Reading an antibody interface with a VOC domain protein

The starting design is an antibody Fv whose heavy and light chains sit across several loops of the target, a VOC domain-containing protein from the Terrabacteria group, and reach onto nearby helices and strands. All structures here are computed models, and the binding outcomes are predictions rather than measurements.

Target sequence: MRGLIVNENKVKDVRANVRDLEKAVKWYEEVLGYTVAASWPPEQPNYVHFEHEGGAMFGLMEHENYPSPGRFNFYVDDVDTLWQKFKGKADIVEELFSTPYGSRKFTILDIDGNELGFVQDDL

Starting design: VH: EVQLVESGAEVKKPGSSVKVSCKASGGDFRKAYYSWVRQAPGQGLEWMGRILPFKGLIRYAQKFQGRVTITADESTSTAYMELSSLRSEDTAVYYCARGDSGSYPGAMEYWGQGTTVTVSS VL: QSALTQPASVSGSLGQSVTISCTGTSSFDLSNRYVSWYQQHPGKAPNLMIYDTTRASGVSNRFSGSKSGNTASLTISGLQAEDEADYYCSSYDDDSRLVFGGGTKLTVL

In silico complex, binder last:
Amino acid sequence: MRGLIVNENKVKDVRANVRDLEKAVKWYEEVLGYTVAASWPPEQPNYVHFEHEGGAMFGLMEHENYPSPGRFNFYVDDVDTLWQKFKGKADIVEELFSTPYGSRKFTILDIDGNELGFVQDDL
Amino acid sequence: EVQLVESGAEVKKPGSSVKVSCKASGGDFRKAYYSWVRQAPGQGLEWMGRILPFKGLIRYAQKFQGRVTITADESTSTAYMELSSLRSEDTAVYYCARGDSGSYPGAMEYWGQGTTVTVSS
Amino acid sequence: QSALTQPASVSGSLGQSVTISCTGTSSFDLSNRYVSWYQQHPGKAPNLMIYDTTRASGVSNRFSGSKSGNTASLTISGLQAEDEADYYCSSYDDDSRLVFGGGTKLTVL
């Protein structure tokens, strides 16, 4: 294993499992303002991913084992503005707070119970 | 197909507690919201709180914070609401309601028939 | 009691249309919130009719929900005798707590 360094591996994409892809895409578009970048397969999609500004792609997979366990955390430039925009439109897991290690974050649930965290580092 | 069966009517004295049960059948008990809504005689609907069992996520209406406890038992598919320090104004019909997260998020699609709780001295 | 204001009553004749309003406050603005509508007949549990703009399963297309600014509306066309009931709007507050309007009694003449 000489020369293999795990930190050289990059996360390519992550997928949130959803009950009904069409309904979930609508929720992400209407609540979060996301835009679909691609879908697959063309005739009867069971997967989409959204436009992104860098880092791993975030997508949805229609799957009987929804939601995905864990939390999908996103870096954001202005978490306070997003909090004002999203509160009252989605179920809250964690309200906006400042961590002792210099970030601000909040966490919501999507339509199917996937945890979505929004984090602004080094305020 | 989803059915919610609530426990029977209760007569309570002021200062005591009541615990109402809501047994669910049909669907996946764990992945649905279970809410408690009450209605005093001649009055409107009043939301008390809810639980999402598989996340352990609970919310209480501010009015009931400190007096209400909402729990769920996945092994029996039963949600519970306990209201303490009862007063005469707590006399109401208490409904349990279920909302599936993927169908109507934040809405209550299925309702129990209600449990009448009477608080009198 | 509620941050959501509904008229106490509305009425309409068989076959007409009626609209029931639900208005938020400056601190509870409905323009950025989902609104649900429930119907309740006397002595019965409430029924979900509308979630935002979507009819619940089995709800007639005579029922429609809309929203303009801080006011949500439930419109019932082609009024029938069985539409006589109490109607409640609901929405989430900023802390994911549900709020009901005070209710509107619909009388069919």

Numbering runs sequentially along each chain, and binder residues are marked heavy or light. The heavy chain rests on target Tyr66 and Pro67 and forms salt bridges from heavy Arg50 to target Asp91 and from heavy Lys55 to target Glu115. The light chain follows the target from Lys85 to Glu95, where a helix gives way to a loop.

1. This design combines light p.Tyr34Phe and light p.Asp95Ser. The tyrosine rests against target Val31, while the aspartate lies near the like charge of target Glu95. In terms of predicted binding, the pair is an improvement over the start, and it becomes the template, the best design so far and the base for further substitutions. Light Phe34 keeps target Val31, adds target Lys89 and makes a backbone hydrogen bond with target Gly88. Light Ser95 hydrogen-bonds to target Glu95. Relief of charge repulsion and closer packing could both help, so neither substitution can take the credit alone.

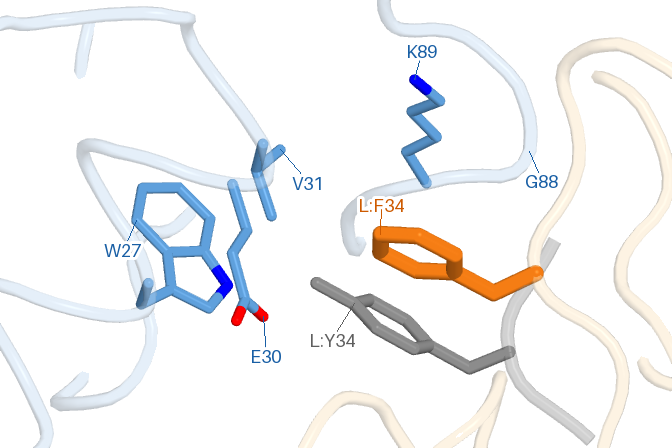
Light p.Tyr34Phe, with the old side chain in gray, the new one in orange, and target residues including Val31, Gly88 and Lys89 in blue. The close-ups each come from a single predicted structure, whose polar contacts are dashed; some don't hold up in repeat predictions, and the text doesn't count them.

2. Heavy p.Lys55His and light p.Asp94Trp come together. The lysine forms a salt bridge with target Glu115, and the aspartate both touches and pairs with target Lys87. Bearing these substitutions, the binder is predicted to bind far less strongly, and the template stays. The modeled complex is too uncertain to show new contacts. Losing both charge pairs is a plausible cause, though their shares cannot be separated.

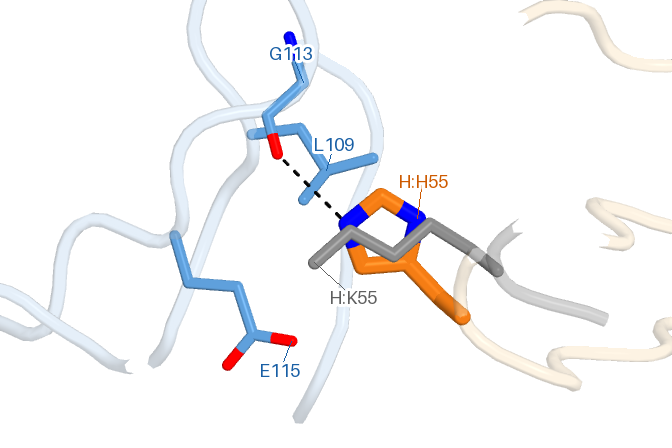
Heavy p.Lys55His beside target Leu109, Gly113 and Glu115.

3. Light p.Asp94Val changes only the aspartate paired with target Lys87. Introduced into the template, it produces a large loss in predicted binding and is dropped. Again, no reliable placement of the binder emerges. Valine, like tryptophan, offers the lysine no negative charge, which suggests that this salt bridge is an anchor.

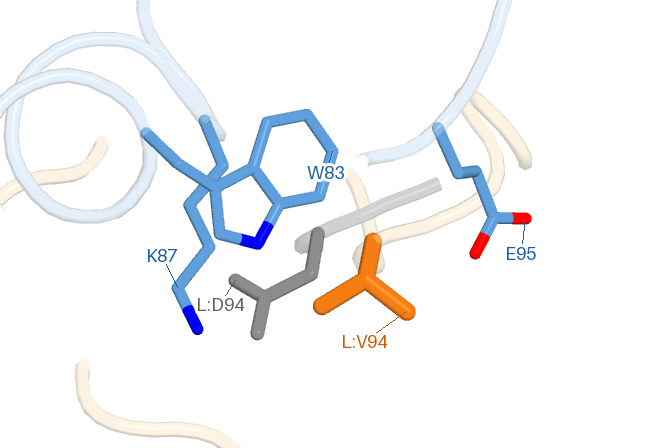
Light p.Asp94Val with target Trp83, Lys87 and Glu95.

4. Let's talk about heavy p.Tyr104Arg, which replaces a ring lying against target Trp27. It leaves predicted binding about the same and is not kept. The arginine finds no lasting partner. Elsewhere, heavy Asp100 loses a salt bridge to target Arg19, while heavy Arg59 gains a hydrogen bond to the backbone of target Val93. These and other shifts may offset one another.

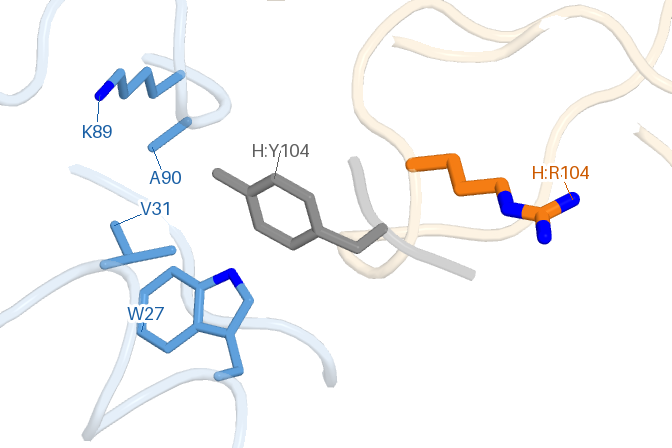
Heavy p.Tyr104Arg near target Trp27, Val31, Lys89 and Ala90.

5. Heavy p.Ser101Leu replaces a serine that only grazes target Tyr66, Ile111 and Asp112. The predicted change in binding is a large increase, and this design becomes the template. The leucine settles against target Asp112 and Gly113, and its backbone hydrogen-bonds to target Arg19. Heavy Pro105 now meets target Ile111, and heavy Lys31 reaches the backbone of target Glu64. The larger nonpolar side chain probably fills space that serine leaves open, helping neighboring residues seat as well.

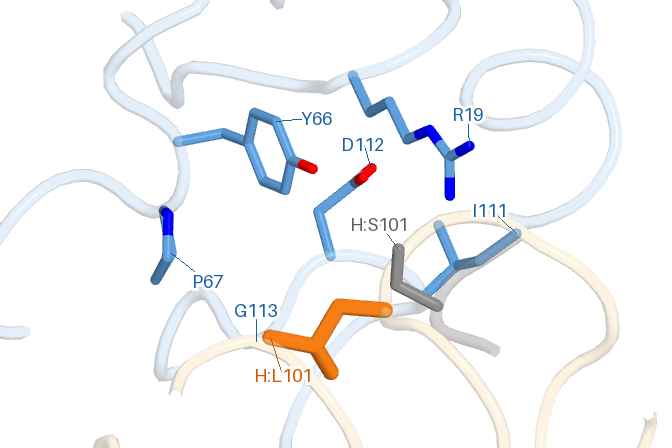
Heavy p.Ser101Leu among target Arg19, Tyr66, Ile111, Asp112 and Gly113.

6. Heavy p.Leu57Trp enlarges a residue in faint contact with target Asp91, Ile92 and Leu109. In terms of modeled binding, it is a step backward from the template, which stands. The tryptophan lies against target Val93, Leu109 and Glu115, while light Asn32 loses a hydrogen bond to target Lys89. The contacts do not clearly explain the loss, though the bulky ring may be awkward to accommodate.

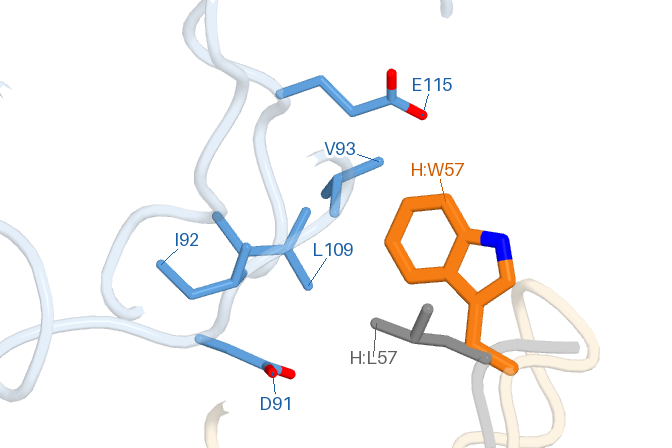
Heavy p.Leu57Trp with target Asp91, Val93, Leu109 and Glu115.

7. Light p.Tyr92Lys replaces a ring that just brushes target Gly88. Bearing this substitution, the binder is expected to bind more strongly, and it becomes the template. The lysine runs along target Lys89 and Ala90 and hydrogen-bonds to the backbone of target Lys87 and Ala90. Light Arg33 also gains contact with target Gly88, although light Asn32 and Ser96 give up some hydrogen bonding. Carbonyl oxygens are often exposed where a helix ends, so a flexible, positively charged donor likely suits this spot.

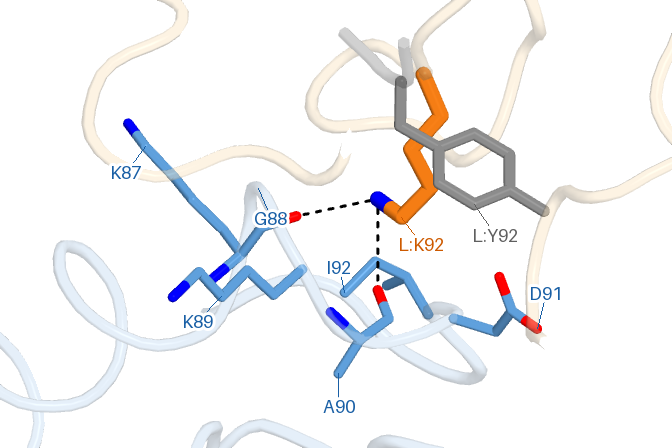
Light p.Tyr92Lys beside the target stretch from Lys87 to Ile92.

8. Light p.Arg33Leu alters the residue now resting on target Gly88. Introduced into the template, it produces a loss in computed binding and is set aside. Leucine still touches that glycine, and light Lys92 gains a salt bridge to target Asp91. However, light Asn32 loses its bond to the backbone of target Lys85, light Phe34 leaves target Lys89, and heavy Lys31 releases target Glu64. The arginine may therefore matter mainly for how the surrounding residues sit.

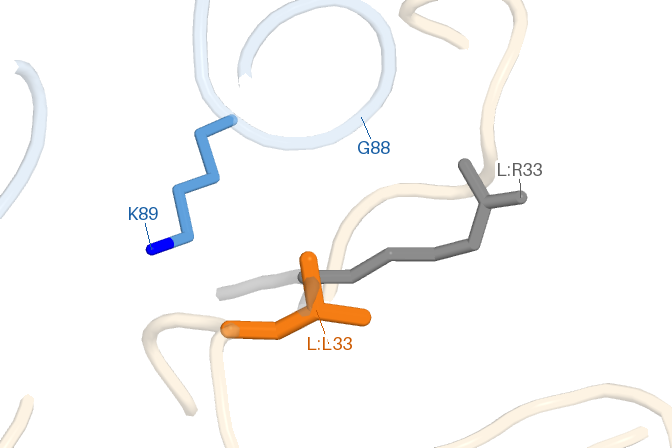
Light p.Arg33Leu next to target Gly88 and Lys89.

9. Let's talk about heavy p.Phe54Ile, at a position that leans on target Pro67. It helps predicted binding and joins the template. Isoleucine keeps the proline contact, while neighboring heavy Lys55 trades its packing against target Glu115 for a hydrogen bond to the backbone of target Gly113, retaining its salt bridge. The smaller hydrophobic side chain may let this loop settle more comfortably.

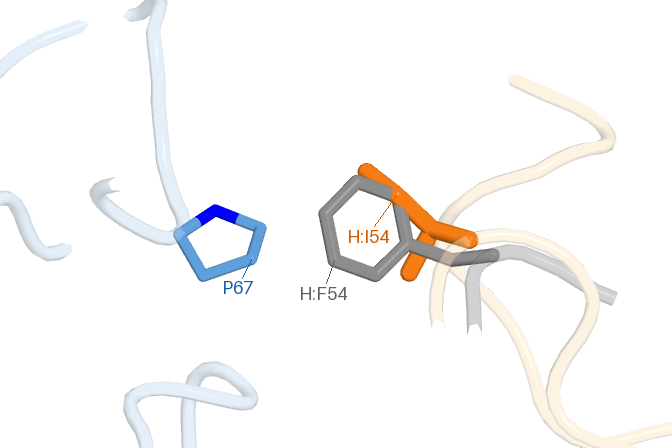
Heavy p.Phe54Ile beside target Pro67.

10. Heavy p.Lys31Val shortens a residue that lies along target Tyr66 and hydrogen-bonds to the backbone of target Glu64 and Tyr66. The predicted change in binding is a large decrease, so the template keeps lysine. Valine touches target Arg19 and Asp112 instead. Despite some new contacts elsewhere, heavy Arg50 loses its salt bridge to target Asp91, and heavy Lys55 and Arg59 lose bonds to the target backbone. A short nonpolar side chain cannot donate hydrogen bonds as lysine does, and that loss seems to unsettle the wider heavy chain interface.

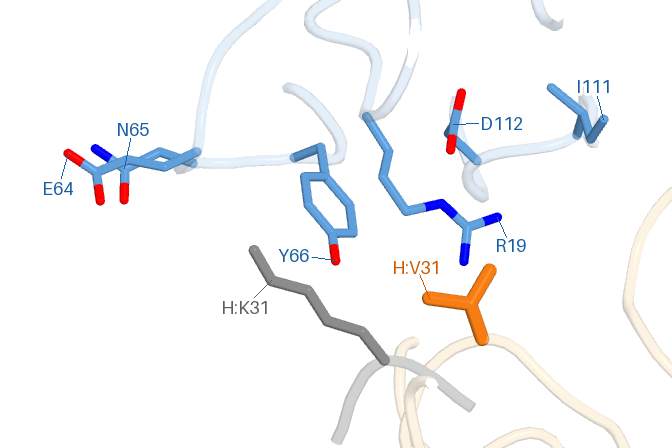
Heavy p.Lys31Val with target Arg19, Glu64, Tyr66 and Asp112.

11. Heavy p.Ser103Thr adds a methyl group to a residue that skims target Arg19, Lys23 and Ile111. In terms of predicted binding, it is neither a clear gain nor a clear loss, and the template is unchanged. Threonine rests against target Arg19, but this modest contact apparently adds little.

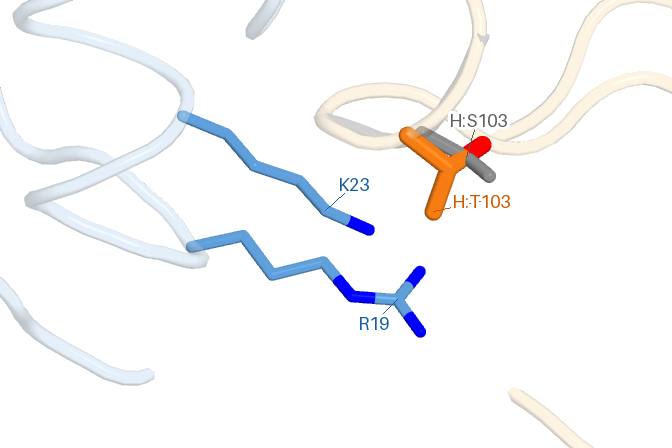
Heavy p.Ser103Thr near target Arg19 and Lys23.

12. Heavy p.Lys31Arg replaces the lysine that holds target Glu64 and Tyr66. Bearing this substitution, the binder has about the same predicted strength, and the template stays. Arginine reproduces both the backbone bonds and the contact with target Tyr66. Set beside the valine result, this suggests that the position needs a long, positively charged donor, and that either basic residue serves.

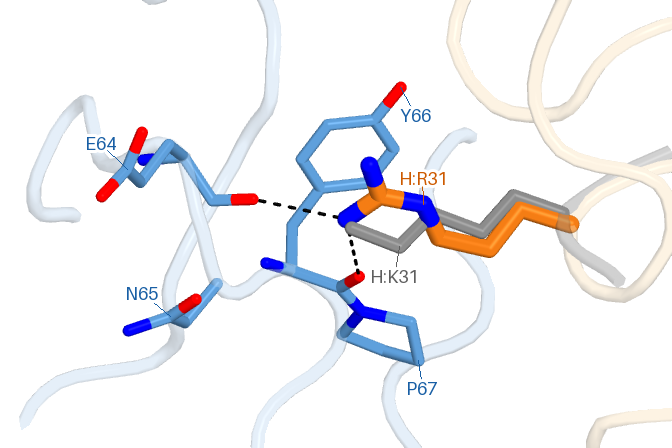
Heavy p.Lys31Arg alongside target Glu64, Asn65, Tyr66 and Pro67.

13. Heavy p.Tyr33Asn replaces a tyrosine that hydrogen-bonds to target Asp91. Introduced into the template, it produces little net change in modeled binding and is not carried forward. Asparagine makes no consistent contact, but light Ser96 picks up a hydrogen bond to target Asp91, and heavy Ser103 gains one to target Arg19. With heavy Arg50 still paired to that aspartate, the tyrosine's bond appears replaceable.

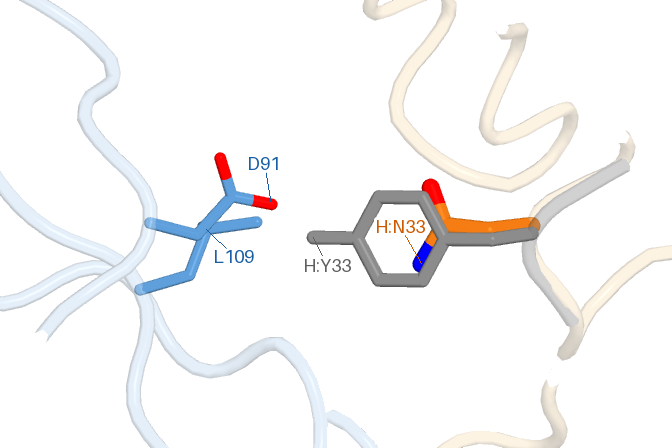
Heavy p.Tyr33Asn with target Asp91 and Leu109.

14. Let's talk about light p.Lys92Arg, where the lysine bonds to the backbone of target Lys87 and Ala90 and lies along target Lys89 and Ala90. It hardly changes predicted binding, so the template keeps lysine. Arginine bonds to the backbone of target Lys89, touches target Ala90 and forms a salt bridge with target Asp91. Meanwhile, heavy Arg59 lets go of target Val93, and light Arg33 leaves target Gly88. The two basic side chains seem to serve similarly through different contacts.

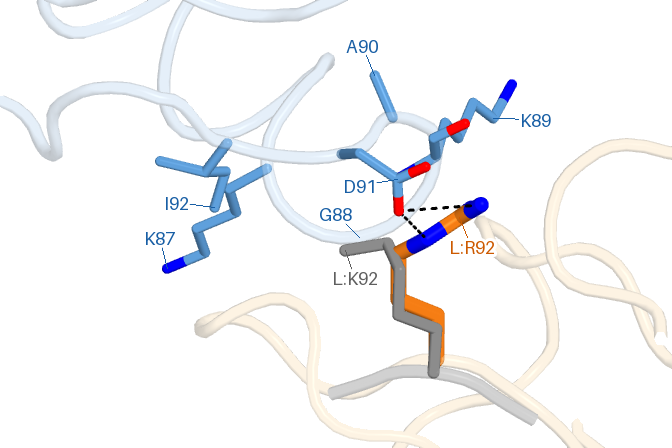
Light p.Lys92Arg beside target Lys87, Lys89, Ala90 and Asp91.

The best design overall is design 9, which is predicted to bind far better than the start and has a confidently modeled interface. It carries heavy p.Phe54Ile and p.Ser101Leu, with light p.Tyr34Phe, p.Tyr92Lys and p.Asp95Ser.

Final design: VH: EVQLVESGAEVKKPGSSVKVSCKASGGDFRKAYYSWVRQAPGQGLEWMGRILPIKGLIRYAQKFQGRVTITADESTSTAYMELSSLRSEDTAVYYCARGDLGSYPGAMEYWGQGTTVTVSS VL: QSALTQPASVSGSLGQSVTISCTGTSSFDLSNRFVSWYQQHPGKAPNLMIYDTTRASGVSNRFSGSKSGNTASLTISGLQAEDEADYYCSSKDDSSRLVFGGGTKLTVL

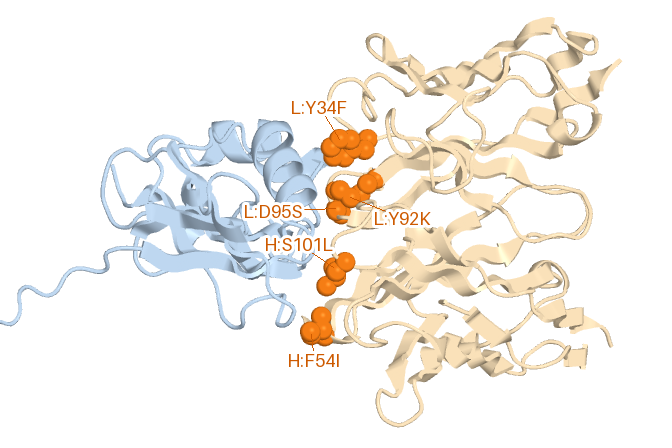
The whole final complex, with the target in pale blue, the binder in pale orange, and side chains that differ from the start as orange spheres.

Against this target, the predictions favor long, positively charged side chains at heavy 31 and light 92, where lysine or arginine can reach the target backbone. They also favor aspartate at light 94, opposite target Lys87, and arginine over leucine at light 33. Heavy Arg50 and Lys55 pair with target Asp91 and Glu115, although neither is tested alone.

For packing, the models prefer medium-sized aliphatic residues: leucine at heavy 101 against target Asp112 and Gly113, and isoleucine at heavy 54 against target Pro67. Light Phe34 and a neutral light Ser95 are favored as a pair, while heavy 33, 103 and 104 tolerate the substitutions tried. The changes to avoid, by these predictions, are a hydrophobic residue at light 94, a short nonpolar one at heavy 31 and a bulky tryptophan at heavy 57.